Designing a minibinder against cytidylate kinase

A tyrosine sits on a loop of this archaeal cytidylate kinase, just past a beta strand whose edge is open for pairing. What should a binder place around it?

The target sequence: MLGKAIAISGPPGAGTTTIARALAERLGLKYANAGTIFRDLAKEYGMSLLEFQDYAMKHPEIDKEIDRRSVELLKIGGYVVEGRLAAHMAVIAGLKNVLKVYLKASEDVRAERIAKRENISVEEALRHIKERASKERERYLKIYGIDVDNLMIYDLVIDTTYLTPDVILDVIITFWKGWQCDEKQDKQD

The starting binder, 89 residues long: GEKDMTIVIPLDPLEKGKDNYVIIIKLKRASEEIRERAQKELEEGIGFLFPAEKKDEKSAKKRAKKIEKILSEFVKPENLEVKILKIKV

Here is the predicted structure of the unmutated complex.
């Protein structure tokens, strides 16, 4: 294939991980996120996961290496990369081969999903979502100059509030099959 | 710069064995400002777009036309497509 890749982002509870993994399987692509890259780095350093966790705590440059690896995988193609900043980093790096997908859902639905997954009350989950939102937005803006609430960079934005994983996957796959890389879109007009 | 953007919005919770409808909004050759404004308008309009009396094609088309009217105030007709997609689960 032409070395296209997919960057998938979404807030906690939007179903992003479930969709990203299933999408990679259905399309015959590889899946990566910060956790999978972290485990790969541990192997490269010759460390167990526990040893590498201790190492990374003392070496903050590891977080930047994870970001750099995410961009490399998107550049090579044949990957679905899941991450809050994956699409933004692809744009900053000037990549033209990355389909950028954002999954969203209502706060209430996300809170319900998180509460069930983490075995806490819906009220507590909703409070955590609200408290983290402005804090994370401010952090990403300060560190990267990125407003994560502005969805203008995405090719496809899907509200998953009422959708099942199968419907979401069918929409993304249909869009993927017809999607032309960023460089080619200007010629269709 | 200008780029294409597609937004997918479910109207109601999916019901197994029944027709369900999703709205597809395509912005073609949309500037950064237009894409940002569309995001804001859809977020702000959500309350009057979702309370539906019936989950049928007529209601879905009515909601889609309302969205199209809102977006057409700043998106040229040739760059805006709003349609419904029928889904069976």
């Amino acid at each position: 294939m032409l070395g296209k890749a997919i960057a998938i982002s979404g807030p906690p509870g939007a179903g992003t991980t479930t969709i990203a993994r299933a999408l990679a399987e259905r399309l015959g692509l590889k899946y990566a996120n910060a956790g999978t890259i972290f485990r790969d780095l541990a192997k490269e350093y010759g460390m167990s996961l526990l040893e590498f966790q201790d190492y990374a705590m003392k070496h903050p440059e590891i977080d930047k290496e994870i970001d750099r690896r995410s961009v490399e995988l998107l550049k090579i193609g044949g990957y679905v990369v899941e991450g809050r900043l994956a699409a933004h980093m692809a744009v900053i790096a000037g990549l033209k081969n990355v389909l950028k997908v954002y999954l969203k859902a209502s706060e209430d639905v996300r809170a319900e999903r998180i509460a069930k997954r983490e075995n806490i009350s819906v009220e507590e989950a909703l409070r955590h979502i609200k408290e983290r939102a402005s804090k994370e937005r401010e952090r990403y803006l300060k560190i990267y100059g990125i407003d994560v609430d502005n969805l203008m960079i995405y090719d496809l934005v899907i509200d998953t509030t009422y959708l099942t994983p199968d419907v979401i996957l069918d929409v993304i796959i249909t869009f993927w099959k017809g999607w032309q890389c960023d460089e080619k879109q200007d010629k269709q007009d | 710069g200008e780029k294409d953007m597609t937004i997918v919005i479910p109207l109601d919770p999916l019901e197994k064995g029944k027709d369900n409808y999703v709205i597809i909004i395509k912005l073609k050759r949309a500037s950064e400002e237009i894409r940002e404004r569309a995001q804001k308008e859809l977020e702000e309009g959500i309350g009057f777009l979702f309370p539906a009396e019936k989950k049928d094609e007529k209601s879905a088309k009515k909601r889609a036309k309302k969205i199209e009217k809102i977006l057409s105030e700043f998106v040229k007709p040739e760059n805006l497509e709003v349609k419904i997609l029928k889904i069976k689960v």

All structures and binding outcomes here are computed predictions, and none has been measured in an experiment.

That tyrosine is the target's Tyr162. The binder's first strand pairs with the target's backbone from Asp155 to Asp159, the loop after it lies beside Tyr162 and Leu163, and its first helix faces the target's Lys104 and the loop around Met152. Each variant is made from, and compared with, the best design so far, called the reference.

1. What happens if we combine P10H, in the binder's first strand, with R29K, in a loop? The variant ranks far worse. Pro10 rests against the target's Asp159, Tyr162 and Leu163, while Arg29 only grazes its Asp189. The mutated binder cannot be placed reliably, so its contacts are unknown. Pro10 seems the likelier loss, but this pair cannot separate the two effects.

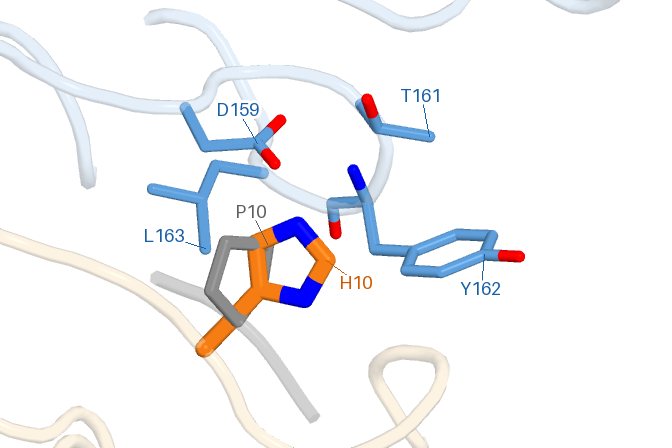
P10H near the target's Asp159, Tyr162 and Leu163, with the old side chain gray, the new one orange and target residues blue. Dashes in these pictures mark polar contacts in a single prediction; the text follows the consensus of the predictions, so the two can differ.

2. How does a large aromatic side chain fare in the loop after that strand, with D12W? Predicted affinity falls steeply. The binder's Asp12 only brushes the target's Tyr162, and with tryptophan no dependable binding arrangement emerges. The bulky rings may crowd the loop.

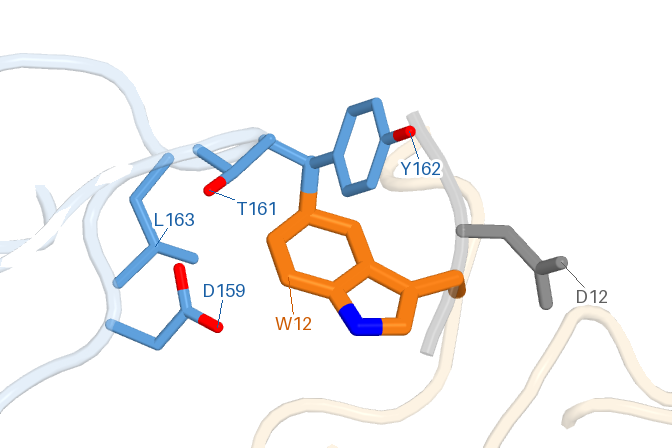
D12W beside the target's Asp159, Thr161, Tyr162 and Leu163.

3. What about P13M in the same loop, together with R35W in the first helix? The predicted effect is strongly negative. Pro13 lies against the target's Tyr162, and Arg35 both touches the target's Met152 and hydrogen-bonds to its backbone. The variant's placement is uncertain, and either mutation could be responsible.

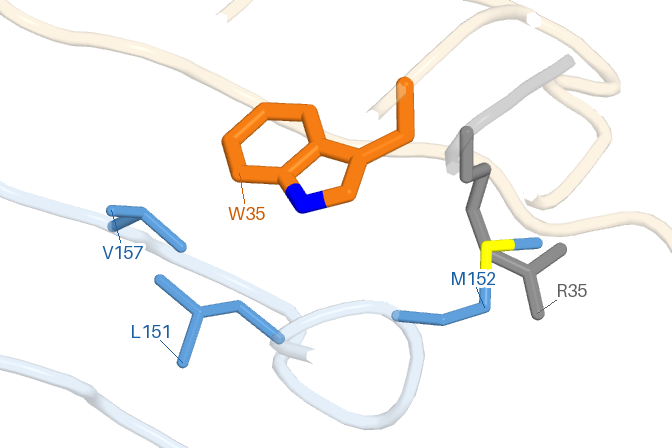
R35W with the target's Leu151, Met152 and Val157.

4. Suppose we trim the loop's aspartate to alanine, with D12A? This ranks far better and becomes the reference. Ala12 still only skims the target's Tyr162, so direct contact explains little. Elsewhere, the binder's Pro51 now meets Tyr162 and its Glu36 meets the target's Met152, while its Met5 eases off the target's Val157. Shedding bulk or charge may let the binder settle more comfortably.

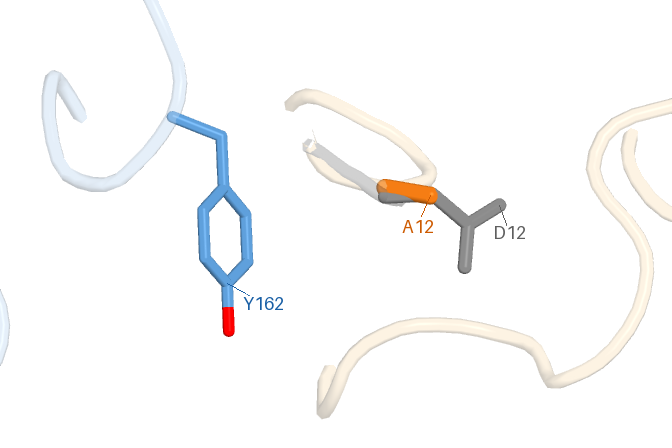
D12A next to the target's Tyr162.

5. Can phenylalanine stand in for the first strand's proline, with P10F? Predicted affinity falls sharply. Proline's compact ring fits against the target's Asp159, Tyr162 and Leu163, whereas phenylalanine yields no trustworthy complex. The space probably cannot take an aromatic ring, which would also fit the earlier histidine result.

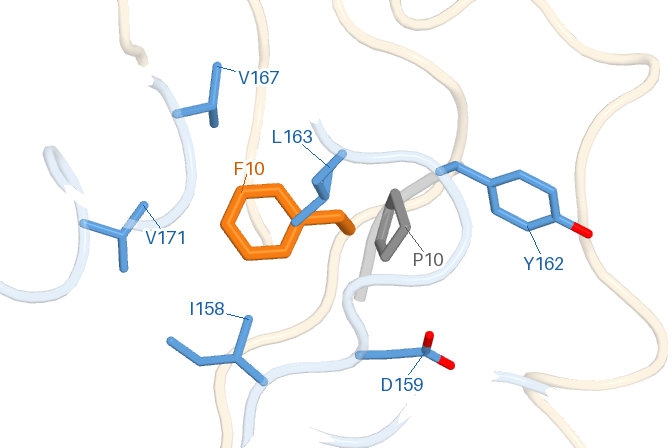
P10F among the target's Ile158, Asp159, Tyr162 and Leu163.

6. What does reversing a charge in the first helix do, with E43R? The variant ranks far worse. Glu43 forms a salt bridge with the target's Lys104, and with arginine the binder finds no convincing position. Replacing an attraction with two neighboring positive charges is the likely cause.

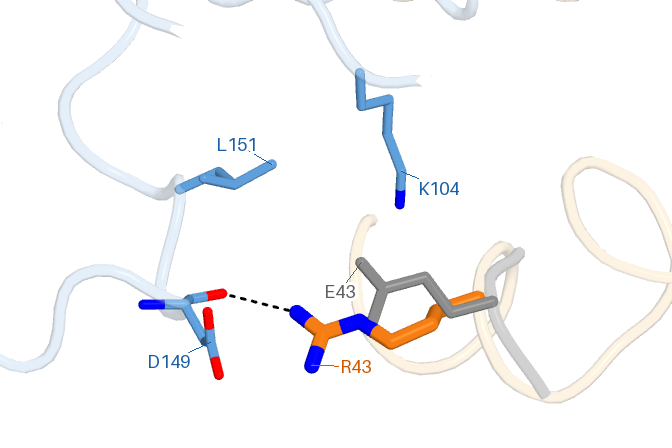
E43R with the target's Lys104, Asp149 and Leu151.

7. And if we shorten a side chain in the first strand, with T6A? The predicted effect is negative. Ala6 keeps the backbone hydrogen bonds to the target's Asp155 and Val157 and still reaches its Phe175, but loses threonine's contact with its Leu156. The branched side chain appears to add something beyond strand pairing.

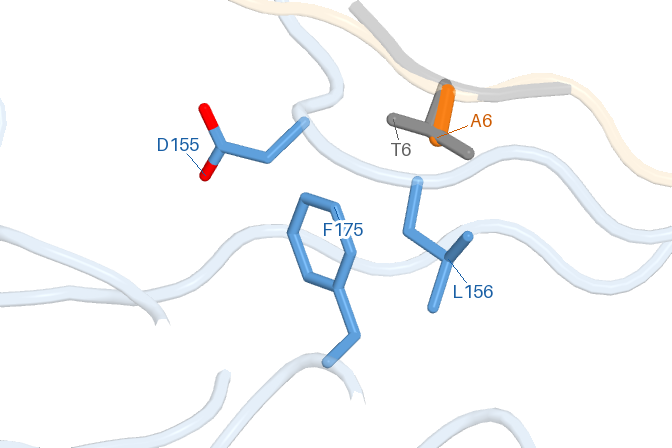
T6A facing the target's Asp155, Leu156 and Phe175.

8. How does the loop respond to a long, charged side chain, with P13K? The variant ranks worse. Lys13 lies against the target's Tyr162 as proline does, so the contacts leave the drop unexplained. Perhaps proline's rigidity helps hold the loop in shape.

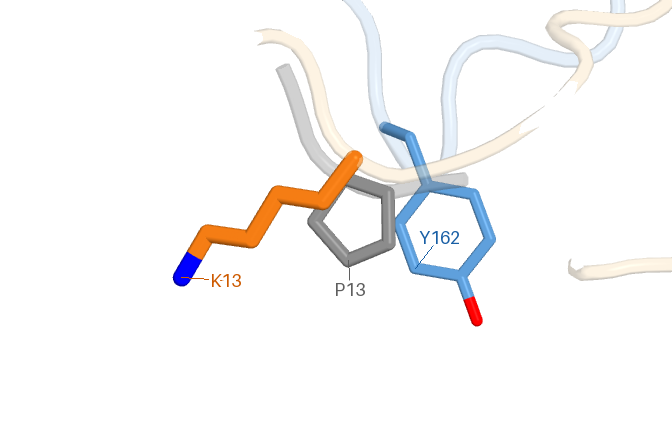
P13K beside the target's Tyr162.

9. What follows from a longer hydrophobic side chain in the first strand, with V8M? Predicted affinity falls a long way. Val8 makes backbone hydrogen bonds to the target's Val157 and Asp159 and nestles against its Ile158. With methionine, the binding arrangement is unresolved. Short, branched valine favors strands, and a longer chain may push the paired backbones apart.

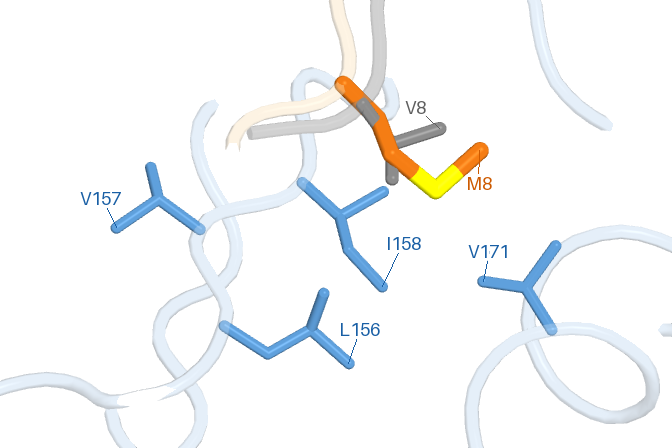
V8M with the target's Leu156, Val157, Ile158 and Val171.

10. Would a small polar residue suit the loop, with P13T? The predicted effect is negative. Thr13 preserves the contact with the target's Tyr162. Since two quite different replacements keep that contact and still rank lower, proline's ring and restricted backbone are probably what matter.

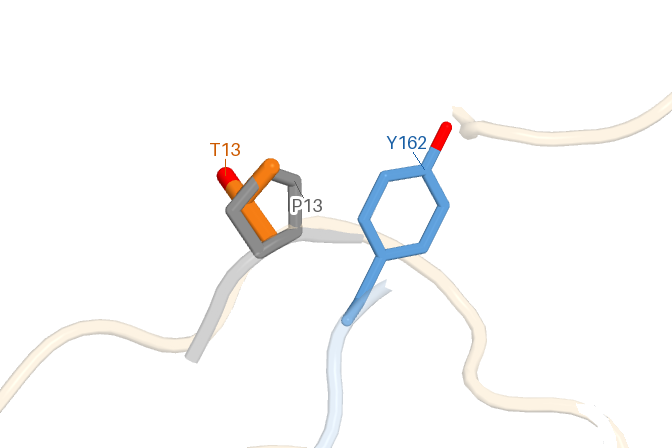
P13T next to the target's Tyr162.

11. What if we put valine early in the first strand, with M5V? It ranks far worse. Met5 lightly touches the target's Leu151, Tyr154, Asp155 and Val157, while Val5 grazes its Met152, Tyr154 and Asp155. The binder's helix contacts also change: Glu32 and Glu36 stop leaning on Met152, and Glu36 fits less closely against the target's Asn150. The binder's Gln39 gains contact with Met152, and its Leu14 with the target's Tyr162. Methionine may therefore act indirectly, by helping to seat the helix.

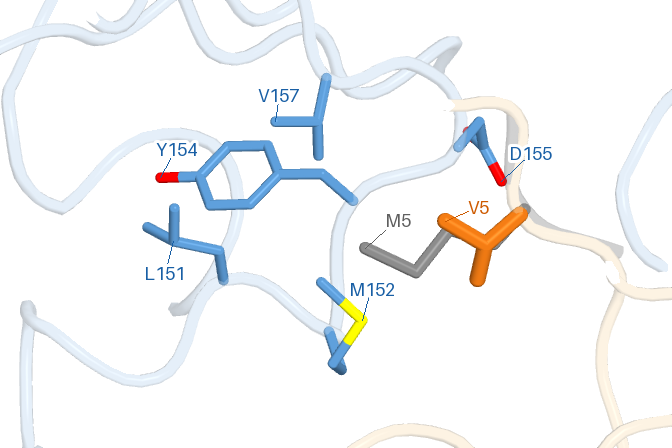
M5V among the target's Leu151, Met152, Tyr154, Asp155 and Val157.

12. Where do we land with P10S in the strand and Q39L in the helix? Predicted affinity is essentially unchanged, and the reference stays. Ser10 remains against the target's Tyr162 and Leu163 and adds hydrogen bonds to its Asp159 and the Tyr162 backbone. Leu39 still touches the target's Leu151 but gives up glutamine's hydrogen bonds to the backbone there and at Asp149. The binder's Glu36 also loses its hold on the target's Asn150. Gains and losses may cancel, though neither mutation is tested alone.

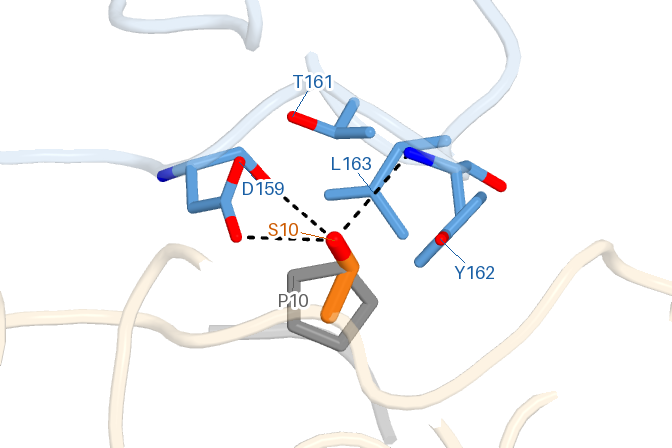
P10S with the target's Asp159, Thr161, Tyr162 and Leu163.

13. What comes of making the loop's leucine polar, with L14N? Predicted affinity falls. Asn14 keeps leucine's contact with the target's Leu163 and adds a hydrogen bond to the backbone of its Tyr162, but the binder's Pro51 comes away from that tyrosine. The new bond may not repay the lost hydrophobic contact and the cost of stripping water from an amide.

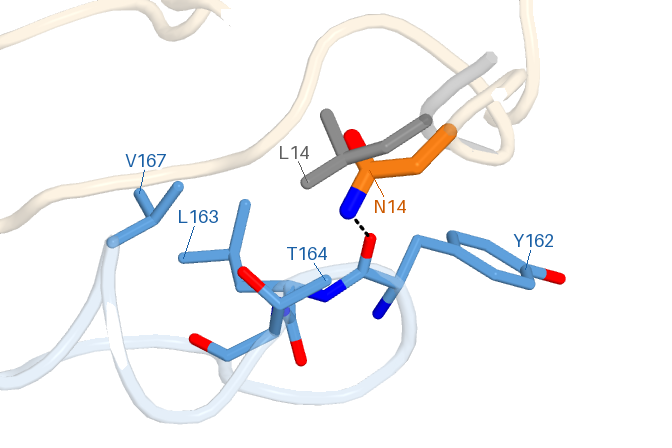
L14N near the target's Tyr162, Leu163, Thr164 and Val167.

14. Suppose we remove a loop side chain altogether, with A12G? The variant ranks better and becomes the reference. Gly12, like alanine, only brushes the target's Tyr162, so no new contact accounts for the gain. The ranking improves from tryptophan through aspartate and alanine to glycine, suggesting that this position benefits from minimal bulk or a freer backbone.

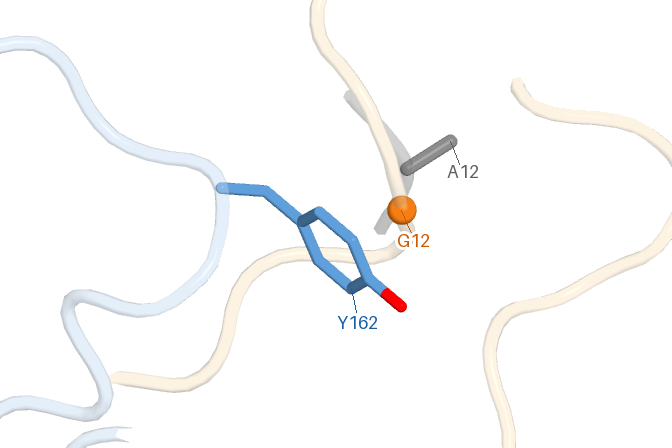
A12G beside the target's Tyr162.

15. How about two neighboring mutations in the loop beyond the first helix, L49G and F50K? Predicted affinity rises, and both join the reference. Neither Leu49 nor Phe50 has a persistent target contact, and nor does Lys50. Gly49, however, hydrogen-bonds through its backbone to the target's Asp159, and the binder's Glu43 now fits closely against the target's Lys104. Glycine may let the loop turn toward the target, but the credit belongs to the pair.

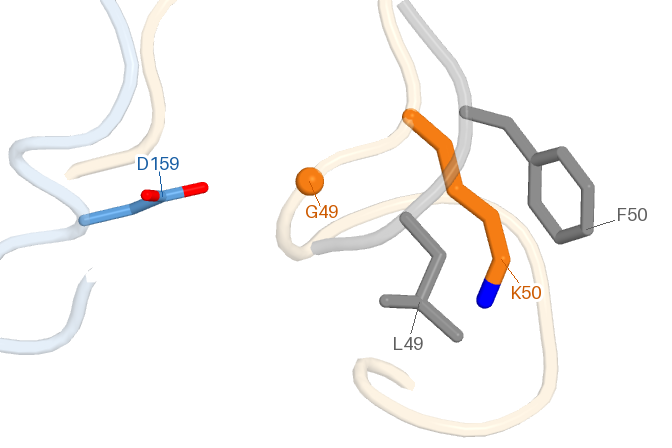
L49G and F50K with the target's Asp159.

16. Does an aromatic ring in the third strand change anything, with I87F? The predicted effect is about neutral, so the reference keeps isoleucine. Both side chains rest on the target's Val167, which suggests that either hydrophobic shape can cover this patch.

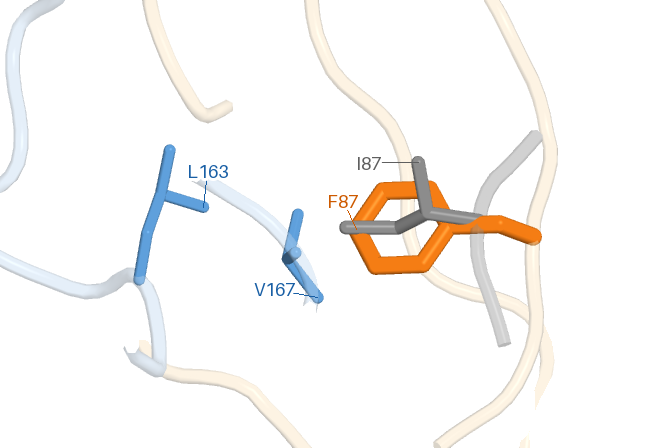
I87F near the target's Leu163 and Val167.

The best design overall is variant 15, which differs from the start by D12G, L49G and F50K. It ranks far better than the start, and its interface is predicted with confidence.

Its sequence: GEKDMTIVIPLGPLEKGKDNYVIIIKLKRASEEIRERAQKELEEGIGFGKPAEKKDEKSAKKRAKKIEKILSEFVKPENLEVKILKIKV

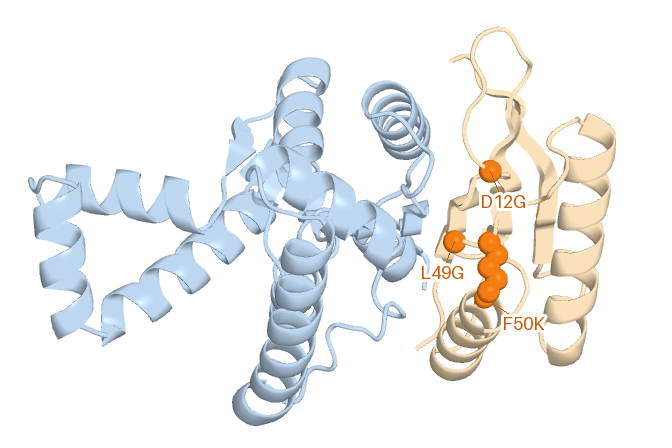
The final complex, with the target pale blue, the binder pale orange and side chains that differ from the start as orange spheres.

So what does this target want from a binder? The predictions favor a strand paired with its backbone from Asp155 to Asp159, carrying short, branched side chains at the binder's Thr6 and Val8. Around the target's Tyr162 and Leu163, they favor a binder with compact Pro10, minimal Gly12, rigid Pro13 and hydrophobic Leu14. Serine at position 10 is tolerated, at least alongside Q39L.

On the binder's helix, the favored design keeps acidic Glu43 opposite the target's Lys104, and polar Arg35, Glu36 and Gln39 hydrogen-bonded to the target loop from Asp149 to Met152, perhaps steadied by the binder's Met5. The following loop does better with Gly49 and Lys50 together, flanked by Phe48 against the target's Lys104, Val157 and Asp159 and by Pro51 against its Tyr162. Binder Lys3 forms a salt bridge with the target's Asp155, and either isoleucine or phenylalanine at binder position 87 covers the target's Val167.

The predictions disfavor extra bulk at binder positions 8, 10 and 12, a positive charge at 43, shortening Met5 or Thr6, replacing Pro13, and trading Leu14 for a polar amide, even one that adds a hydrogen bond.